# Editing a nanobody against a YugN family protein

The target is a YugN family protein from Paenibacillus: MIIENSGLIGLESDLAYLDEVTEDIGFVRWQWEYYRATYDLKFEANGEEYFLRINTRVKEGKLEKPDTILAVEAVYMGRASFPHGLDYDTPIPQPILNSATQKLNELKQALISA

The starting nanobody, numbered sequentially rather than by an antibody scheme: EVQLVESGGGLVQAGGSLRLSCAASGSIGHIISTRWYRQAPGKQRELVASITALGKTYYVDSVKGRFTISRDNAENTLYLQMNSLKPEDTAVYYCWDLQNSGVSQSYWGQGTQVTVSS

Predicted complex (target, then binder):
Amino acid sequence: MIIENSGLIGLESDLAYLDEVTEDIGFVRWQWEYYRATYDLKFEANGEEYFLRINTRVKEGKLEKPDTILAVEAVYMGRASFPHGLDYDTPIPQPILNSATQKLNELKQALISA
Amino acid sequence: EVQLVESGGGLVQAGGSLRLSCAASGSIGHIISTRWYRQAPGKQRELVASITALGKTYYVDSVKGRFTISRDNAENTLYLQMNSLKPEDTAVYYCWDLQNSGVSQSYWGQGTQVTVSS
Repeated sequence: MIIENSGLIGLESDLAYLDEVTEDIGFVRWQWEYYRATYDLKFEANGEEYFLRINTRVKEGKLEKPDTILAVEAVYMGRASFPHGLDYDTPIPQPILNSATQKLNELKQALISA
Repeated sequence: EVQLVESGGGLVQAGGSLRLSCAASGSIGHIISTRWYRQAPGKQRELVASITALGKTYYVDSVKGRFTISRDNAENTLYLQMNSLKPEDTAVYYCWDLQNSGVSQSYWGQGTQVTVSS
């Protein structure tokens, strides 16, 4: 499911701070390109895995140094599909969706308030 | 509007120390990251050190162990303690921050000159 109302889209951070905050919340960073980074947070229920996924894009240049500026591009969630895909057809269990929403609010507060 | 003002630059002999300050004033938002940059004559501006809102620090290799970045959150003031100064550290030093207040905005200070004589 795409999460359009998170309040995160377009917010900026440098790589050093974004990595620090996302790691503290429990995200793991993935990178397939020199100008995008993906942050995944795993949830488990009844033998199934679900990911909250945040895509970011560099504002200029390449994702190389801790001072690289990233902007949040998209926020979405789905059931895990091998190897890094998400299944959007399976409904997200409400307890998982509630937990994911809380984690998104934590990240938003870290980016917009002290 | 936000204003950043550096101070504490000057002339110092090699091996000496200086402490730079950067005071932020005005309509300050949430400060995500604050940094010291420097620019020597004829060179590109380079990152020297950074500190995040949660206090994690980063240094360029050429200053590790000699420079210490710190921040006073109550006073919105960034510091750079520079020890064991070398002639290669001669530059204009700039502070920079990234702030969020609904939109993301960065700000630069005017710069302070540091000159290290041999």

All structures and outcomes here are computed predictions, not measurements.

## Step 1: Arg35→Tyr

Predicted binding for the Arg35→Tyr variant falls far below the starting baseline. In CDR1, Arg35 forms salt bridges with target Asp14 and Asp67 and hydrogen-bonds to the Asp67 backbone. The variant cannot be placed reliably, perhaps because neutral tyrosine cannot pair with these charges.

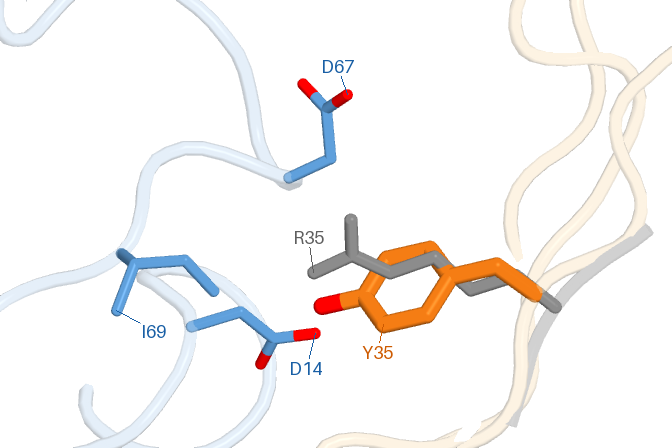
Arg35→Tyr on the earlier pose near Asp14, Asp67 and Ile69, with the old side chain gray, the new one orange and target residues blue. Throughout, dashed lines are the polar contacts of just the one model drawn; a bond that most other predictions lack is treated as absent in the text.

## Step 2: Thr52→Asp

Placed in the baseline, Thr52→Asp weakens predicted binding. This CDR2 threonine touches target Ala16 and Tyr17 and hydrogen-bonds to Glu20. Aspartate yields no dependable pose, and repulsion from Glu20 is a plausible cause.

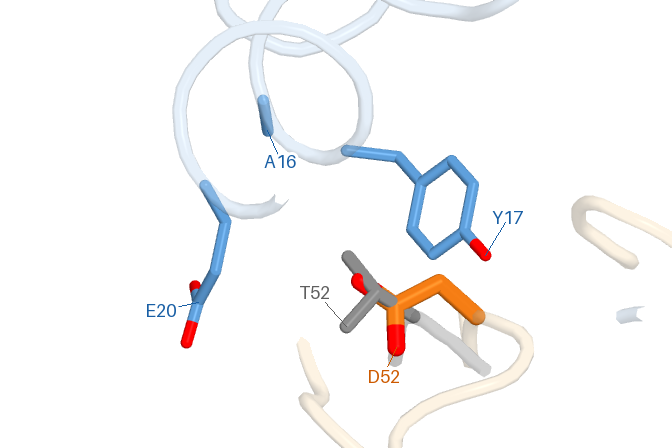
Thr52→Asp with target Ala16, Tyr17 and Glu20.

## Step 3: Ser106→Arg

Ser106→Arg stabilizes the modelled complex and joins the baseline. The CDR3 serine has no lasting target contact, whereas arginine reaches target Glu12 and Glu60 to form salt bridges. These appear to outweigh the nearby positive charge of target Lys59.

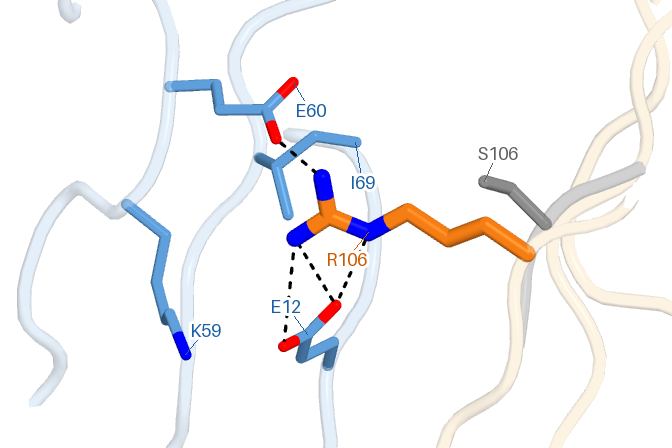
Ser106→Arg with target Glu12, Lys59, Glu60 and Ile69.

## Step 4: Tyr58→Gln + Asn100→Asp + Arg106→His

For this variant, the binding prediction is a large loss, with no trustworthy pose. In the baseline, Tyr58 in CDR2 rests on target Pro66, Asn100 in CDR3 hydrogen-bonds to the backbone of target Glu12 and Leu111, and Arg106 supplies its salt bridges. The edits remove a ring, a side-chain hydrogen-bond donor and a dependable positive charge together, so none can be singled out.

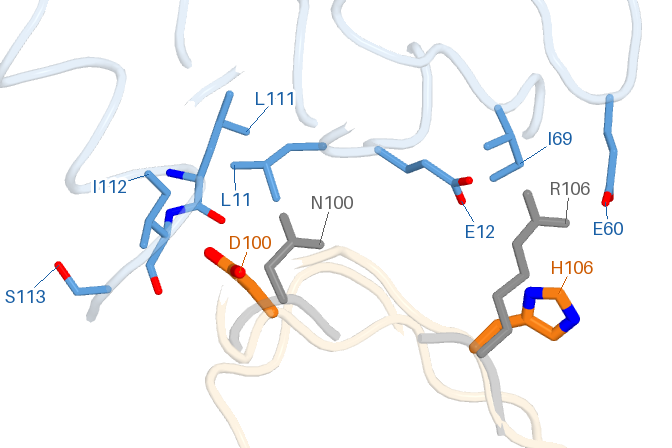
Arg106→His and Asn100→Asp on the earlier pose, near target Glu12, Glu60 and Leu111.

## Step 5: Asn100→Phe

Introducing Asn100→Phe sharply lowers predicted binding. Phenylalanine settles against target Leu11 and Ile112 but gives up the hydrogen bonds to the target backbone. Binder His30 also loses touch with target Leu111, and binder Leu98 with target Glu12. The amide seems to be worth more here than added hydrophobic surface.

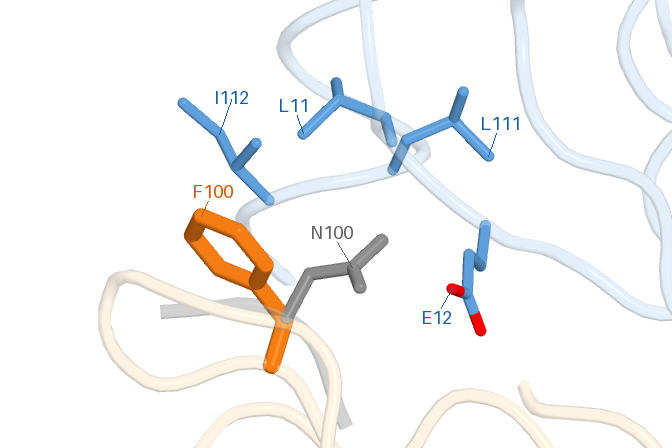
Asn100→Phe with target Leu11, Glu12, Leu111 and Ile112.

## Step 6: Arg106→Phe

Arg106→Phe strongly destabilizes the computed complex, leaving its pose uncertain. An uncharged ring cannot replace the salt bridges to target Glu12 and Glu60, which suggests that arginine contributes through charge more than bulk.

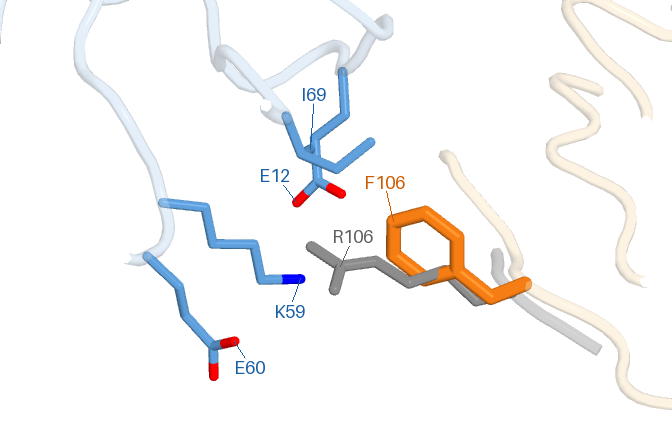
Arg106→Phe with target Glu12, Lys59, Glu60 and Ile69.

## Step 7: Thr52→Ser

With Thr52→Ser, predicted binding gains on the baseline, and the edit is kept. Threonine's contacts with target Ala16, Tyr17 and Glu20 give way to hydrogen bonds with Asp14 and the Tyr17 backbone.

The neighbors shift too. Binder Arg35 trades its salt bridge with target Asp14 for one with Glu60, binder His30 meets target Tyr17, and framework Leu47 leaves target Asp67. The benefit may come from this wider resettling.

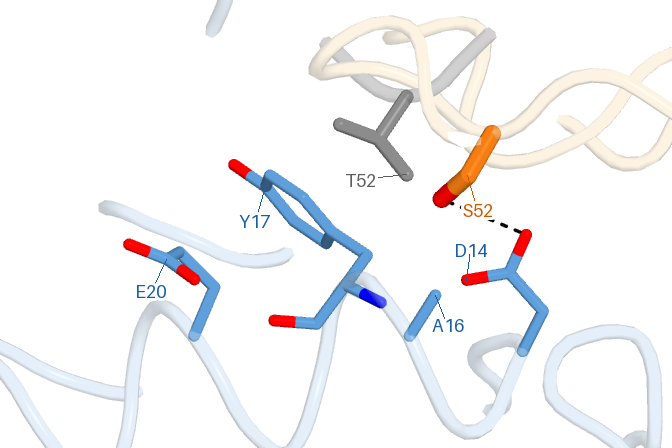
Thr52→Ser with target Asp14, Ala16, Tyr17 and Glu20.

## Step 8: Ala53→Gly

Added to the baseline, Ala53→Gly cuts predicted binding heavily. The CDR2 alanine lies against target Tyr17, which glycine only grazes. Binder His30 loses target Tyr17 and Ala114, and binder Arg35 loses its bridge to target Glu60. In this loop sequence, the few contacts gained elsewhere apparently fail to make up for the missing methyl group.

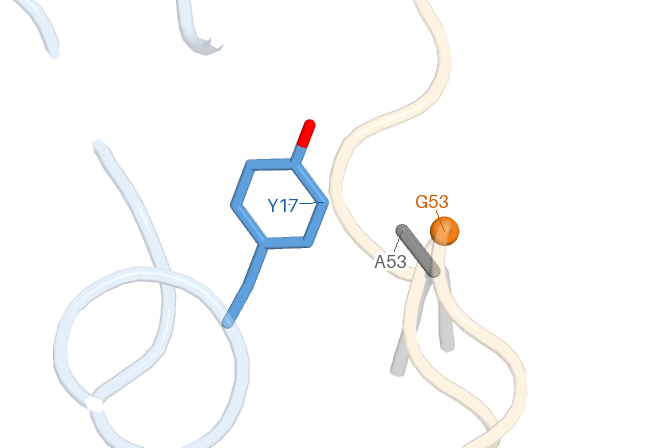
Ala53→Gly beside target Tyr17.

## Step 9: Ser33→Arg + Leu54→Ile + Ser104→Gly

Together, these edits destabilize the predicted complex. In CDR1, Arg33 replaces serine's hydrogen bond to target Asp14 with a salt bridge. In CDR2, Ile54 keeps leucine's contacts with target Tyr17 and Glu20 and adds Ala16. In CDR3, Gly104 bonds backbone to backbone with target Gly10, where serine engaged Glu12.

Meanwhile, binder His30 loses target Tyr17, Leu111 and its hydrogen bond to Ala110. That may offset the gains, but no single edit can be blamed.

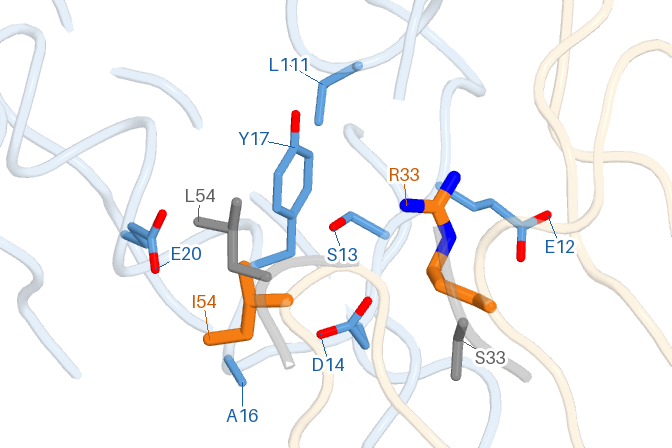
Ser33→Arg and Leu54→Ile near target Asp14, Ala16, Tyr17 and Glu20.

## Step 10: His30→Ser + Ala53→Phe + Val103→Trp

This combination is predicted to bind far less well than the baseline, and no convincing pose emerges. His30 in CDR1 spans target Tyr17 and residues Ala110 through Ala114, more than serine could likely cover. The other edits put large rings where Ala53 meets target Tyr17 and where Val103 in CDR3 brushes target Leu11. Lost contact, crowding or both could be responsible.

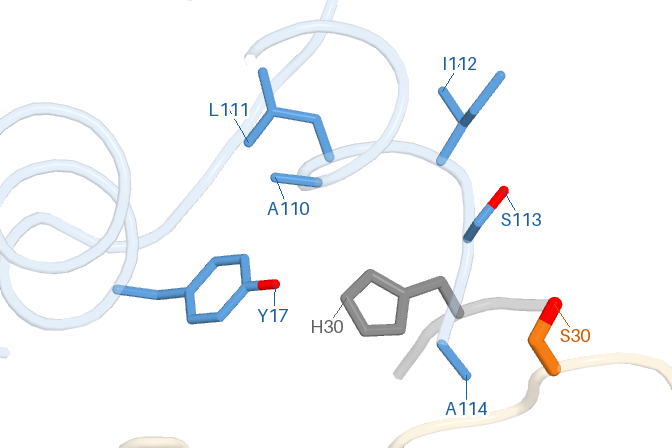
His30→Ser on the earlier pose, with target Tyr17 and Ala110 through Ala114.

## Step 11: Gln105→Tyr

Putting Gln105→Tyr into the baseline greatly reduces predicted binding. Neither residue holds a steady target contact at this CDR3 position. Binder Ser50 loses its hydrogen bond to target Asp67, but the contacts do not explain why, or why the drop is so large.

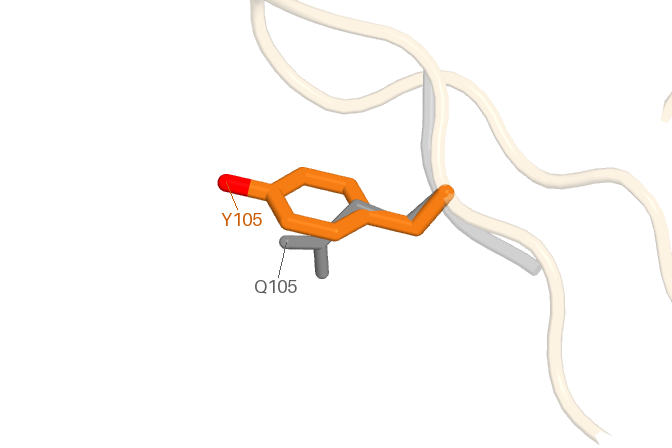
Gln105→Tyr, with no target residue close enough to draw.

## Step 12: Ser50→Thr

Ser50→Thr leaves the modelled complex much less stable. This CDR2 serine hydrogen-bonds to target Asp67, while threonine hardly reaches it. Binder Arg35 also loses its bridge to target Glu60, and binder Ser52 its bond to target Asp14. The added methyl group may keep the hydroxyl from lining up.

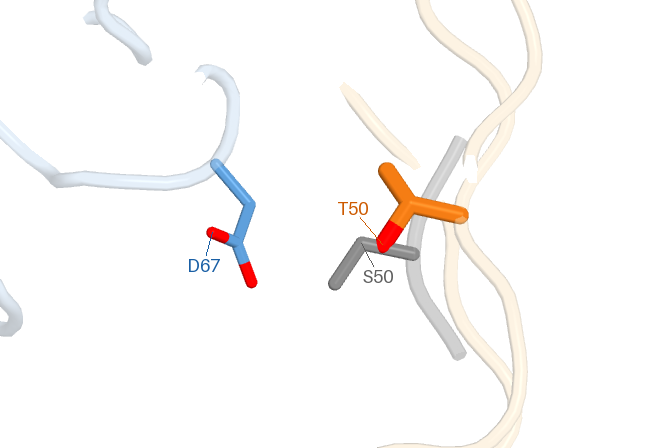
Ser50→Thr beside target Asp67.

## Step 13: Arg35→Ser + Leu54→Lys + Gly102→Met

Computed binding for this variant drops far below the baseline, and its placement is unresolved. The edits remove the arginine that holds target Glu60 and Asp67, put a charge where Leu54 covers target Tyr17 and Glu20, and add bulk at Gly102 in CDR3, which skims target Leu11 and Ile112. Losing Arg35 is a reasonable suspect given step 1, though it is not isolated here.

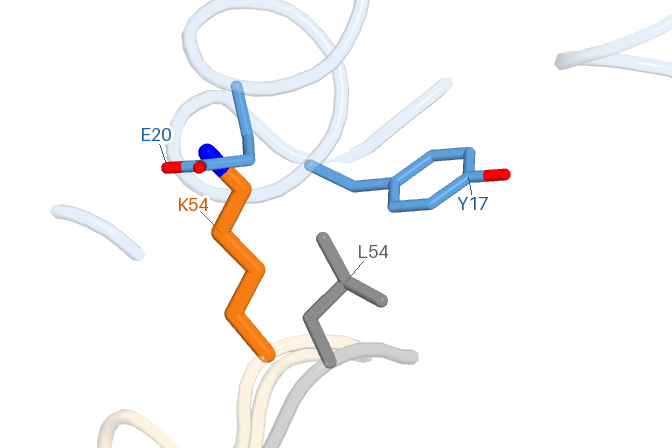
Leu54→Lys on the earlier pose, with target Tyr17 and Glu20.

## Step 14: Ser52→Thr + Ala53→Gly + Leu54→Ile

Made together in the baseline, these edits improve predicted binding, and all three are carried forward. Thr52 exchanges serine's hydrogen bonds for close contact with target Asp14, Ala16, Pro66 and Asp67. Gly53 gives up alanine's contact with target Tyr17 but hydrogen-bonds to Asp14 through its backbone. Ile54 covers target Ala16 as well as Tyr17 and Glu20.

Glycine alone fared badly in step 8, and this threonine reverses step 7. The three CDR2 residues therefore seem to act as a unit, perhaps with glycine's flexibility letting its branched neighbors settle differently.

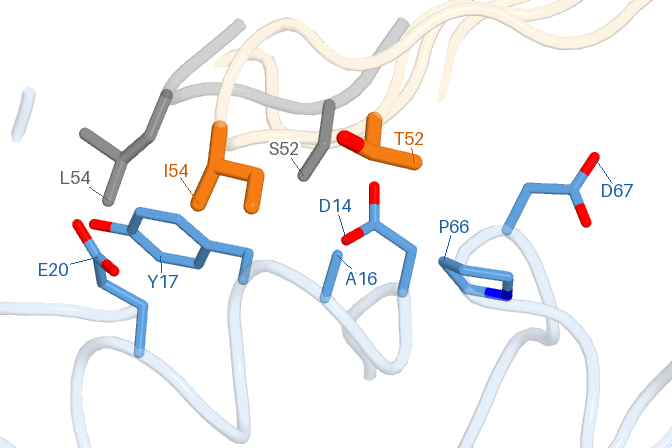
Ser52→Thr and Leu54→Ile among target Asp14, Ala16, Tyr17, Glu20, Pro66 and Asp67.

## Step 15: Tyr58→Ile

Tyr58→Ile markedly destabilizes the predicted complex. Tyrosine lies across target Pro66 and Asp67, while isoleucine reaches only Pro66. Binder His30 also loses its hydrogen bond to the backbone of target Leu111. A broad ring probably covers this target loop better than a shorter, branched chain.

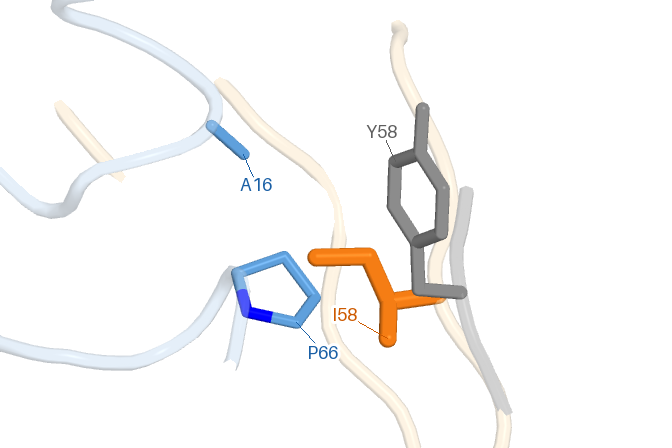
Tyr58→Ile near target Ala16 and Pro66, with the old binder laid onto the new pose.

## Step 16: Ile32→Thr

For Ile32→Thr, the result is a large loss of predicted binding. This CDR1 isoleucine nestles against target Ser13 and Tyr17, whereas threonine only brushes Glu12, Asp14 and Leu111. Hydrogen bonds from binder His30 to target Ala110 and from binder Ser33 to target Asp14 disappear, suggesting that the larger hydrophobic side chain helps seat the loop.

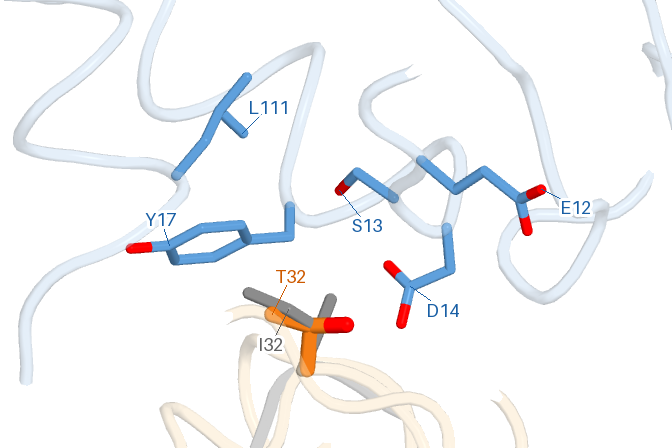
Ile32→Thr with target Glu12, Ser13, Asp14, Tyr17 and Leu111.

## Step 17: Ser104→Thr

Placed in the baseline, Ser104→Thr weakens predicted binding severely. Both residues touch target Glu12 and hydrogen-bond to its backbone, so the local contacts do not explain the result. Farther away, contacts are both gained and lost, including binder His30's bond to the backbone of target Leu111, which disappears.

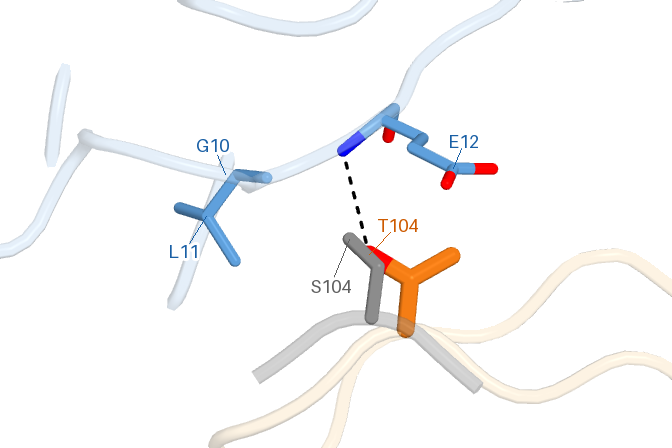
Ser104→Thr with target Gly10, Leu11 and Glu12.

## What this target wants from a binder

The best design is the one from step 14, which differs from the start by Ala53→Gly + Leu54→Ile + Ser106→Arg. It is predicted to bind far better, with a confidently modelled interface.

Its sequence: EVQLVESGGGLVQAGGSLRLSCAASGSIGHIISTRWYRQAPGKQRELVASITGIGKTYYVDSVKGRFTISRDNAENTLYLQMNSLKPEDTAVYYCWDLQNSGVSQRYWGQGTQVTVSS

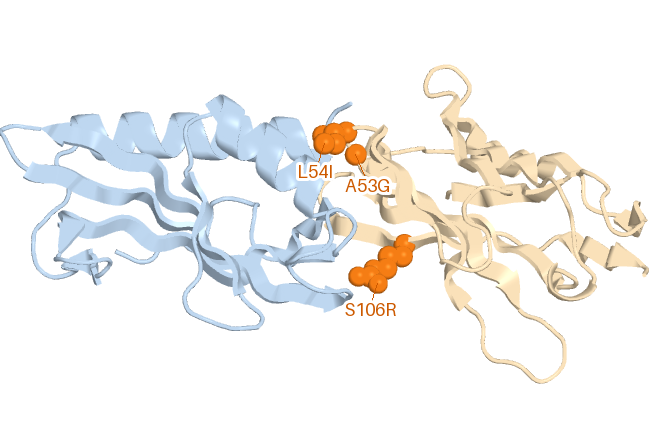
The final complex, with the target pale blue, the binder pale orange and side chains that differ from the start as orange spheres.

The predictions favor arginine at binder positions 35 and 106, facing the target's acidic Glu12, Glu60 and Asp67. They favor hydrogen bonds to the target backbone from Asn100 and Ser104, and a small hydroxyl at position 50 beside target Asp67. Binder His30, against the target's C-terminal end, and Ser33, on target Asp14, also carry the interface, though neither was edited alone.

For shape, they favor hydrophobic Ile32 against target Tyr17, the Tyr58 ring over target Pro66 and Asp67, and Thr52, Gly53 and Ile54 as a set around target Asp14 through Glu20. Binder Trp96 and Leu98 touch target Ile69 but remain untested.

The predictions argue against negative charge at binder position 52, aromatic replacements at 35, 100, 105 or 106, and glycine at 53 without its accompanying edits. Even one extra methyl group is disfavored at Ser50 or Ser104.